# A Nanobody on a Nitroreductase Domain: Reading an Interface Side Chain by Side Chain

The surface covered here belongs to a bacterial nitroreductase domain-containing protein. It combines three textures: a loop rich in arginine, a glycine-rich strand edge with little side chain to grip, and a helix and adjoining loop that display aspartates. The binder is a nanobody, which meets this surface mainly through its first and third loops, CDR1 and CDR3. Every structure and every binding outcome described below was computed by a predictive model; none was measured in a laboratory.

Target sequence: MARSKEADVARLYHLQSSHVRSRPLEPPFDADLQPIRFRTYVGSTRTPLPGRDFAIDAPLGAVLEQRRSHREFALRPMPIETLGRLLHASYGVRGTRNVEGVWSCDRPAPSAGARYPLEIYVATQAVEGVPDGLHHYDPRAHELELRREGLAHATLVDLTLGQDMILNSNVVVVITAVPFRTMWKYGQRGYRFLWLDAGHVGQNLYLVATAMGLGPVGIGGFYDEELKAFLALPAEEDTMYVVCIGQPAPAEGRKGP

Starting nanobody sequence: QVKLQESGGGLVQPGESLTLSCAVSVRTLKYYALGWYRQAPGKQREMVASISYNDDTKYLDSVKGRFTVSRDNTKNTVKLQMNSLKPEDTAIYYCNAELLFSEGNADYWGQGTQVTVSS

Co-folded model of the target and the binder:
Amino acid sequence: MARSKEADVARLYHLQSSHVRSRPLEPPFDADLQPIRFRTYVGSTRTPLPGRDFAIDAPLGAVLEQRRSHREFALRPMPIETLGRLLHASYGVRGTRNVEGVWSCDRPAPSAGARYPLEIYVATQAVEGVPDGLHHYDPRAHELELRREGLAHATLVDLTLGQDMILNSNVVVVITAVPFRTMWKYGQRGYRFLWLDAGHVGQNLYLVATAMGLGPVGIGGFYDEELKAFLALPAEEDTMYVVCIGQPAPAEGRKGP
Amino acid sequence: QVKLQESGGGLVQPGESLTLSCAVSVRTLKYYALGWYRQAPGKQREMVASISYNDDTKYLDSVKGRFTVSRDNTKNTVKLQMNSLKPEDTAIYYCNAELLFSEGNADYWGQGTQVTVSS
């Protein structure tokens, strides 16, 4: 395989992170080396979110049939409750427990070893009661922590390789991971689990948004290090995936090709 | 929203030249793969020329050597230079832009411009 160095890196990672009978399984690192389980930003402006206790009452089969990527948005005010429901149902904390000295949480996405390595950031535009800007989601408090004041959407278009539909969206969800939350236990194999975790949350966002009449689209291309810098992420936290959510354009949008 | 607007079509004699232009209303054109398609009456739409975001080009065999696609990322335009036109080049020509790295198909189309080469 002599195509490009990127292809060689992907193949090498696949082979070296594969389990084979001739190699012992990697032992976990010392549990005392685990990173913090939840990111917090002390001193930030906080916005409490409603919608923690609501049920999304939509037939699953209909939601799965209707789910698709949307790129035509009409920018209208979004109720804060809609954002609250979206975040809680997609990656909220439903409970925490301590089992034999190990803290874990109950969240609506599966995660290897219940490690839950992800963090959620949202850029908001025209969400009622939420300042336009970049926020971190605190799932335990069900609150937003303001990270950057001022509309971020144009910068996010540039950072996502030109995804212009962002300009008319209410919410851009940036999913990050703290890799060692998972990899302390699973070694190199654990990096695969980060992508799976992000995918689970991405699909939750699609299904929940669709059930609420919103239009989601996943975005897999972005300048990783520039987006990390724009989010001001700590060195150990990396970008994984982006989901853009807006309100589908009205009937006149259906006249286009 | 992404919008494409073609111009430069018209009626010409065989052997003459036309330049089609497409204005693409995007924030940054370099992220798009661009192309020209055509559709003659009663026929399927076919790719005529494409230019990738790294300037690699592809052409329909019947237009190679006669047509040239180019892009100007500062003016947000893509052009099709059509030389040595033949009656079989008569069609509506459509500009196309494709954005990569988001889920699903992100194709955008213009309204088309008529090119007629008299027989």

Residues are numbered sequentially along each chain as shown, not by an antibody scheme. In the starting model, CDR1 lay over the target's helical side: the binder's R27 paired with D158, Y31 sat among L161, G162 and Y223, and Y32 bonded to D164 and the backbone of G162. CDR3 ran past Q163 and the glycines G218, G220 and G221 to reach R71. Each round below tested substitutions on the incumbent, the best design so far.

## 1. S102->Y

The first round changed one CDR3 residue, S102->Y. The variant scored far below the incumbent, which stayed in place. S102 had been a small polar contact, hydrogen-bonding to the target's R71 and Q163 and resting against I219. No reliable placement emerged for Y102, so its contacts cannot explain the result. Tyrosine's much greater bulk may have been hard to fit in a spot that serine filled.

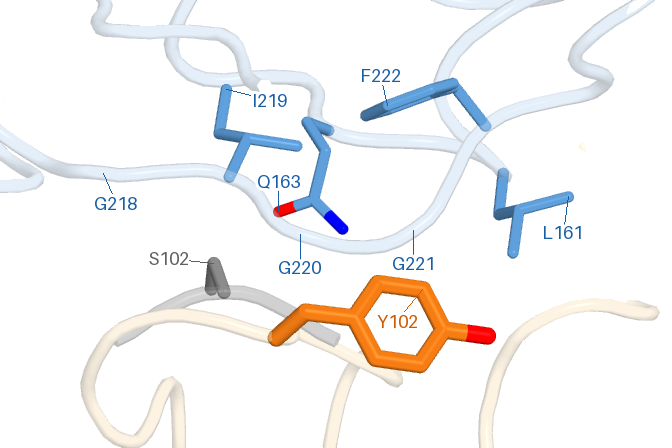
S102->Y near target residues Q163, I219 and G220, with the old side chain gray, the new one orange and the target's residues blue. In every panel, a dashed line is a polar contact in that particular model; the text follows the consensus of the predictions, so the two can differ.

## 2. Y32->F

In CDR1, Y32->F removed a single hydroxyl group. It was predicted to destabilize the complex severely, and the incumbent was kept. Y32 had hydrogen-bonded through its side chain to D164 and to the backbone of G162. F32 held no lasting contact, the binder shifted, and neighboring R27 lost its packing on A154, V157 and D158. Phenylalanine keeps the ring but cannot make those hydrogen bonds, which probably accounts for much of the loss.

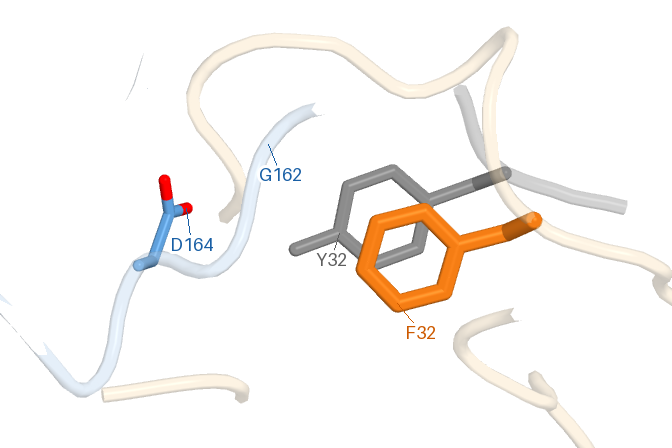
Y32->F beside target residues G162 and D164.

## 3. Y31->R and L100->S

This round paired a CDR1 substitution, Y31->R, with one in CDR3, L100->S. Predicted affinity was far lower, so neither was carried forward. Y31 had packed on L161, G162 and Y223 and hydrogen-bonded to Y223, while L100 had touched Q163 through its backbone alone. Neither replacement was placed with confidence. Exchanging an aromatic ring for a flexible charge is a plausible cost, but the pair cannot be separated.

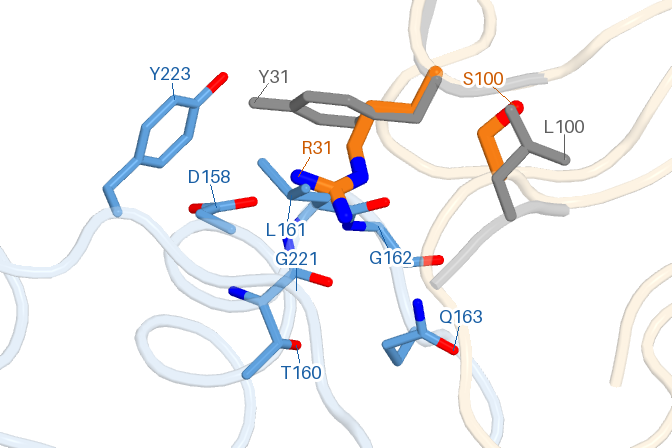
Y31->R and L100->S near target residues L161, Q163 and Y223.

## 4. Y31->V and S102->P

Y31 changed again, this time as Y31->V, together with S102->P in CDR3. The modelled interaction became much weaker, and the incumbent survived. At stake were the tyrosine's contacts with L161, G162 and Y223 and the serine's hydrogen bonds to R71 and Q163. The model gave no dependable position for either new residue. Valine and proline side chains cannot hydrogen-bond, a likely handicap, though the share owed to each is unknown.

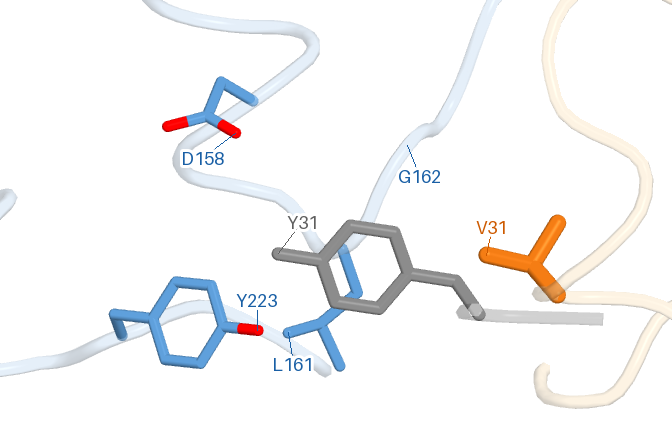
Y31->V near target residues L161, G162 and Y223.

## 5. E103->F

At the center of CDR3, E103->F replaced a charged side chain with an aromatic one. The variant was predicted to bind more tightly and became the new incumbent. E103 had hydrogen-bonded to Y241 through its side chain, while its backbone bonded to S69, R71 and G218. F103 kept all the backbone bonds and packed on Y241 instead. Contact between two aromatic rings probably suits this spot better than the lone hydrogen bond did.

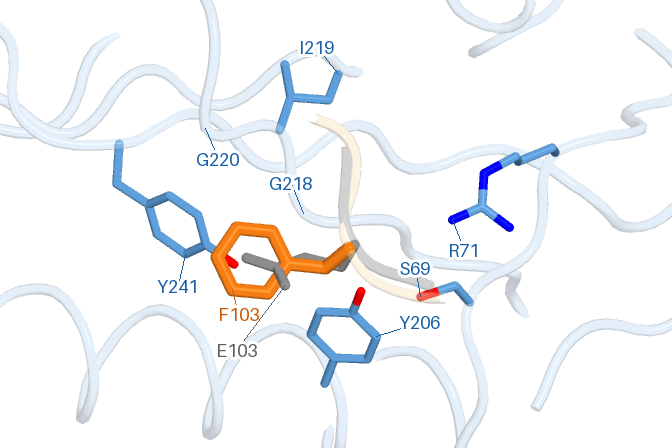
E103->F near target residues R71, G218 and Y241.

## 6. G104->Y

Next door, G104->Y put a large ring where there had been no side chain. This scored far below the incumbent and was dropped. G104 had offered only a backbone hydrogen bond to R71. The model could not settle on a position for Y104, so the contacts are silent on the cause; the sheer size of the addition is one possible reason.

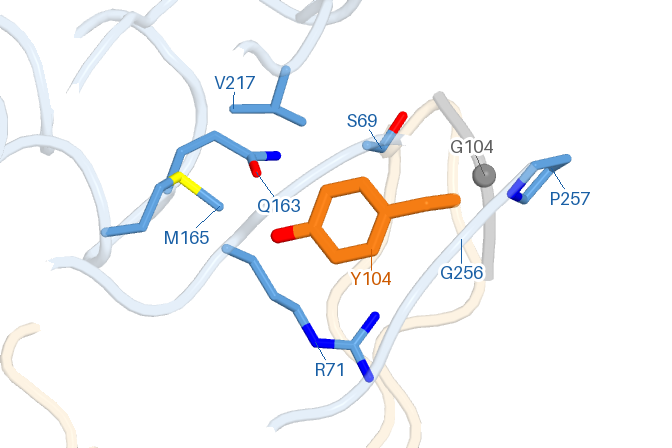
G104->Y near target residues S69, R71 and P257.

## 7. L99->H and F103->G

Two CDR3 residues changed together: L99->H and the newly adopted F103->G. Predicted affinity fell steeply, and the incumbent remained. H99 still packed on Q163 and gained a hydrogen bond to the backbone of L161. G103, however, held no stable contact, where F103 had touched S69, R71, G218 and Y241. Nearby backbone bonds from L100 to Q163 and from F101 to G220 vanished too. Losing the phenylalanine's ring is the likelier injury, but the histidine's part was not isolated.

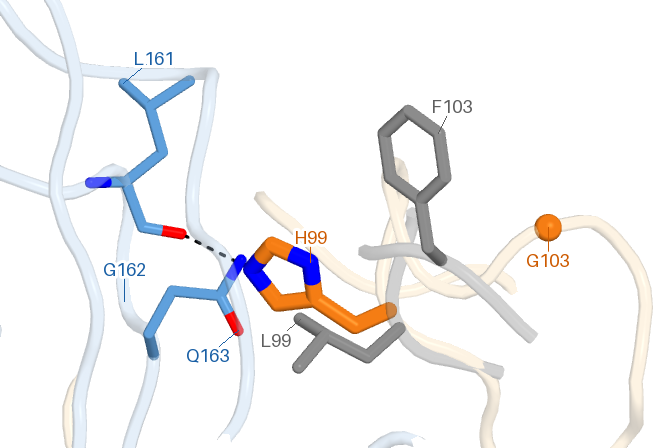
L99->H and F103->G near target residues L161, G162 and Q163.

## 8. G104->E and Y108->W

Position 104 was revisited with G104->E, alongside Y108->W near the end of CDR3. The pair was predicted to stabilize the complex, and both substitutions joined the incumbent. E104 formed a salt bridge with R67 and hydrogen bonds to S69, while the backbone bond to R71 persisted. Y108 had made only marginal contact with the target; W108 packed on R71 and hydrogen-bonded to E72. A negative charge facing an arginine-rich loop is sensible chemistry, though the tryptophan may deserve part of the credit.

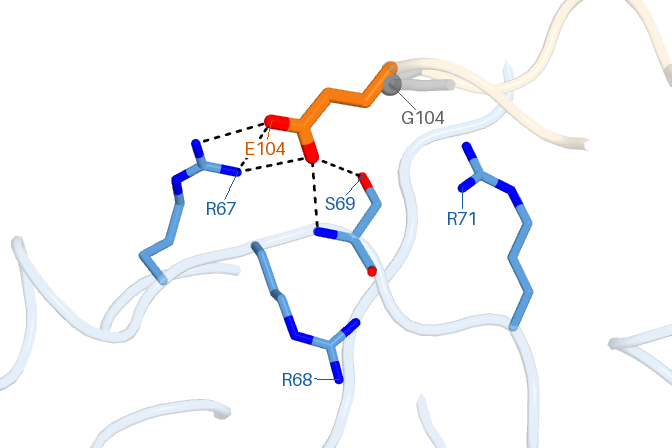
G104->E near target residues R67, S69 and R71.

## 9. F103->E and E104->G

This round restored the starting residues at two positions, F103->E and E104->G, while W108 stayed. The result was predicted to bind more weakly, so the incumbent held. E103 recovered its hydrogen bond to Y241 and kept its backbone bonds. G104 gave up the salt bridge with R67 and the hydrogen bonds to S69, keeping only slight contact. The lost charge pairing probably mattered, although the change at 103 came with it.

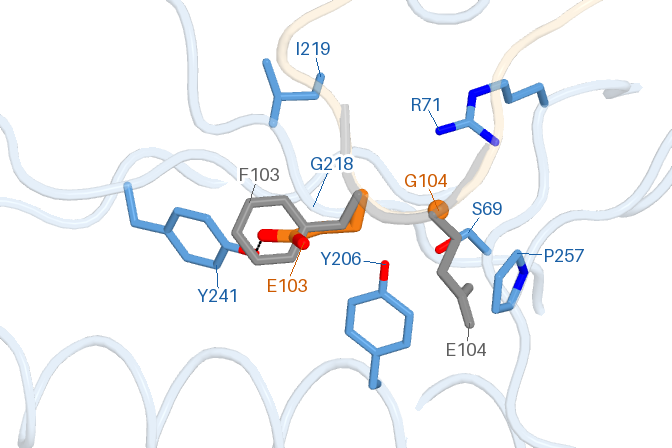
F103->E and E104->G near target residues S69, R71 and Y241.

## 10. Y31->F and F101->I

Y31->F in CDR1 was joined by F101->I in CDR3. The modelled interaction weakened greatly, and the incumbent was retained. F31 still packed on L161 and G162 but lost both its packing and its hydrogen bond with Y223. I101 still packed on L161 and G221, yet its backbone pairing with G220 and G221 gave way to a bond with Q163. S102 also lost its hydrogen bond to R71. The missing tyrosine hydroxyl explains the lost bond to Y223, but not necessarily the whole decline.

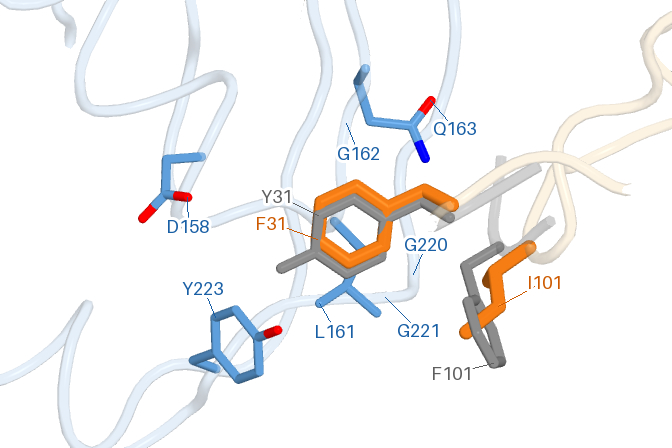
Y31->F and F101->I near target residues L161, G220 and Y223.

## 11. R27->L and L100->H

Here R27->L removed a positive charge from CDR1, and L100->H altered CDR3. The variant scored level with the incumbent, which therefore stayed. L27 kept the packing on V157 and L167 and the backbone bond to D164, losing only the salt bridge with D158. H100 kept its backbone bond to Q163. The salt bridge may carry little weight in the prediction, unless the histidine offset its loss.

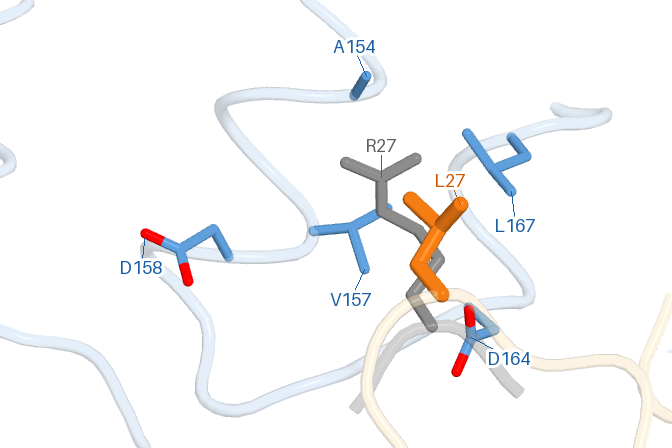
R27->L near target residues V157, D158 and D164.

## 12. Y32->S and F103->Y

CDR1 received Y32->S, and CDR3 received F103->Y. Together they were predicted to destabilize the complex, and neither was kept. Y103 reproduced every contact of F103, including the packing on Y241. S32 held no steady contact, so the hydrogen bonds to D164 and the backbone of G162 disappeared. The short serine side chain probably cannot reach as tyrosine did, which makes it the likelier source of the loss.

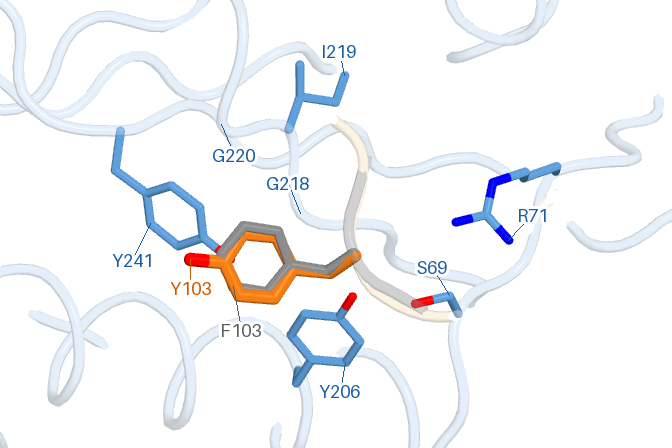
F103->Y near target residues S69, G218 and Y241.

## 13. V26->R

V26->R placed a positive charge at the edge of CDR1, near an aspartate. Even so, predicted affinity was lower, and the incumbent stood. V26 had merely grazed D164, whereas R26 packed on it and formed a salt bridge. Meanwhile R27 lost its packing on V157 and its backbone bond to D164, and Y31 lost its packing on Y223. The new charge pair apparently did not repay the disturbance around it.

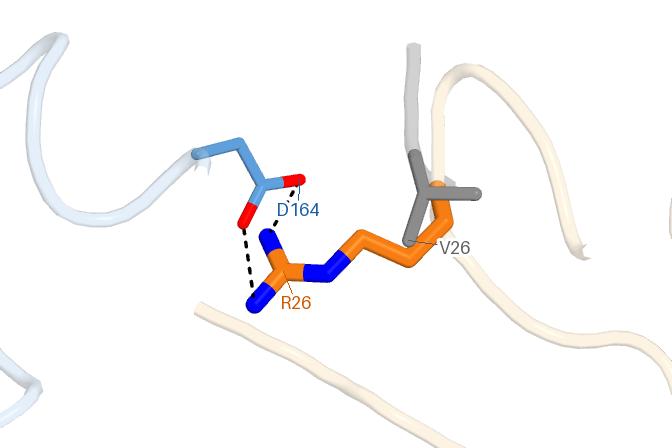
V26->R beside target residue D164.

## 14. L99->I and S102->T

Two conservative CDR3 changes came together, L99->I and S102->T. This variant scored above the incumbent and replaced it. I99 packed on G162 and Q163 just as L99 had. T102 kept the hydrogen bond to R71 and added one to the backbone of G218, while E104 lost its packing on S69. The extra hydrogen bond is a reasonable explanation, but the isoleucine's contribution remains unknown.

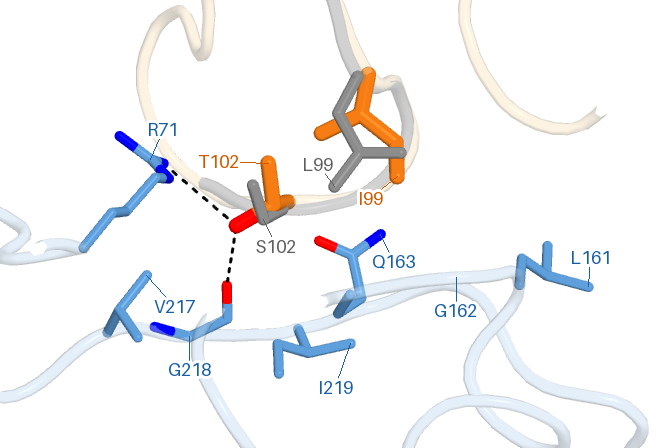
L99->I and S102->T near target residues R71, Q163 and G218.

## 15. E104->Y and A106->D

E104->Y and A106->D both altered the part of CDR3 facing the arginine loop. The pair was predicted to bind far more weakly, leaving the incumbent unchanged. Y104 packed on R71 but lost the salt bridge with R67 and the bonds to S69. D106 exchanged packing on R71 for a backbone hydrogen bond to it, and T102 lost its bond to the backbone of G218. Tyrosine cannot replace glutamate's charge, a probable part of the cost.

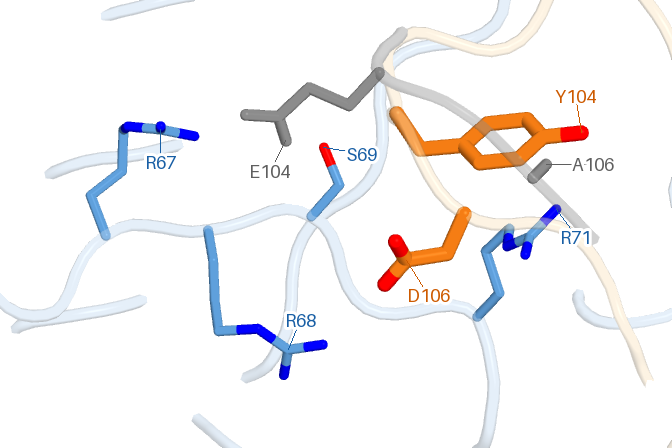
E104->Y and A106->D near target residues R67, S69 and R71.

## The design that remained

The best design was the one adopted in round 14, carrying L99->I, S102->T, E103->F, G104->E and Y108->W. It is predicted to bind far more tightly than the starting nanobody.

Final nanobody sequence: QVKLQESGGGLVQPGESLTLSCAVSVRTLKYYALGWYRQAPGKQREMVASISYNDDTKYLDSVKGRFTVSRDNTKNTVKLQMNSLKPEDTAIYYCNAEILFTFENADWWGQGTQVTVSS

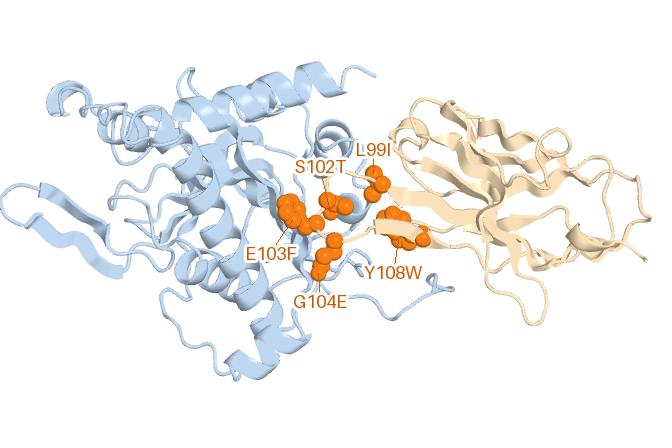
The whole final complex, with the target pale blue, the binder pale orange and the side chains that differ from the start shown as orange spheres.

## What this target wants from a binder

The predictions favor a binder whose CDR3 backbone runs along the target's glycine-rich edge while its side chains reach outward to either side. At binder position 103, an aromatic side chain suits the target's Y241: phenylalanine outperformed glutamate when tested alone. Tyrosine made the same contacts, but was tried only alongside a damaging-looking change.

At position 104, the predictions favor glutamate, facing R67 and S69. Its support comes from paired changes, whereas tyrosine there failed badly even alone. Tryptophan at 108 arrived with that glutamate, so its own value is unproven. Position 102 appears to want a small side chain that can hydrogen-bond: serine and threonine served, tyrosine failed alone, and proline failed in company.

In CDR1, Y32 is best left intact, since removing its hydroxyl alone was very costly. Y31 also looks important beside L161 and Y223; arginine, valine and phenylalanine all accompanied large losses, though always with a second change. R27 seems more tolerant, with the same caution about its partner.

Two things are worth avoiding: bulk forced into tight parts of CDR3, and a new charge added only because an opposite charge lies nearby. V26->R gained its salt bridge with D164 and still lost ground, a reminder to judge a substitution by the contacts it disturbs as well as those it creates.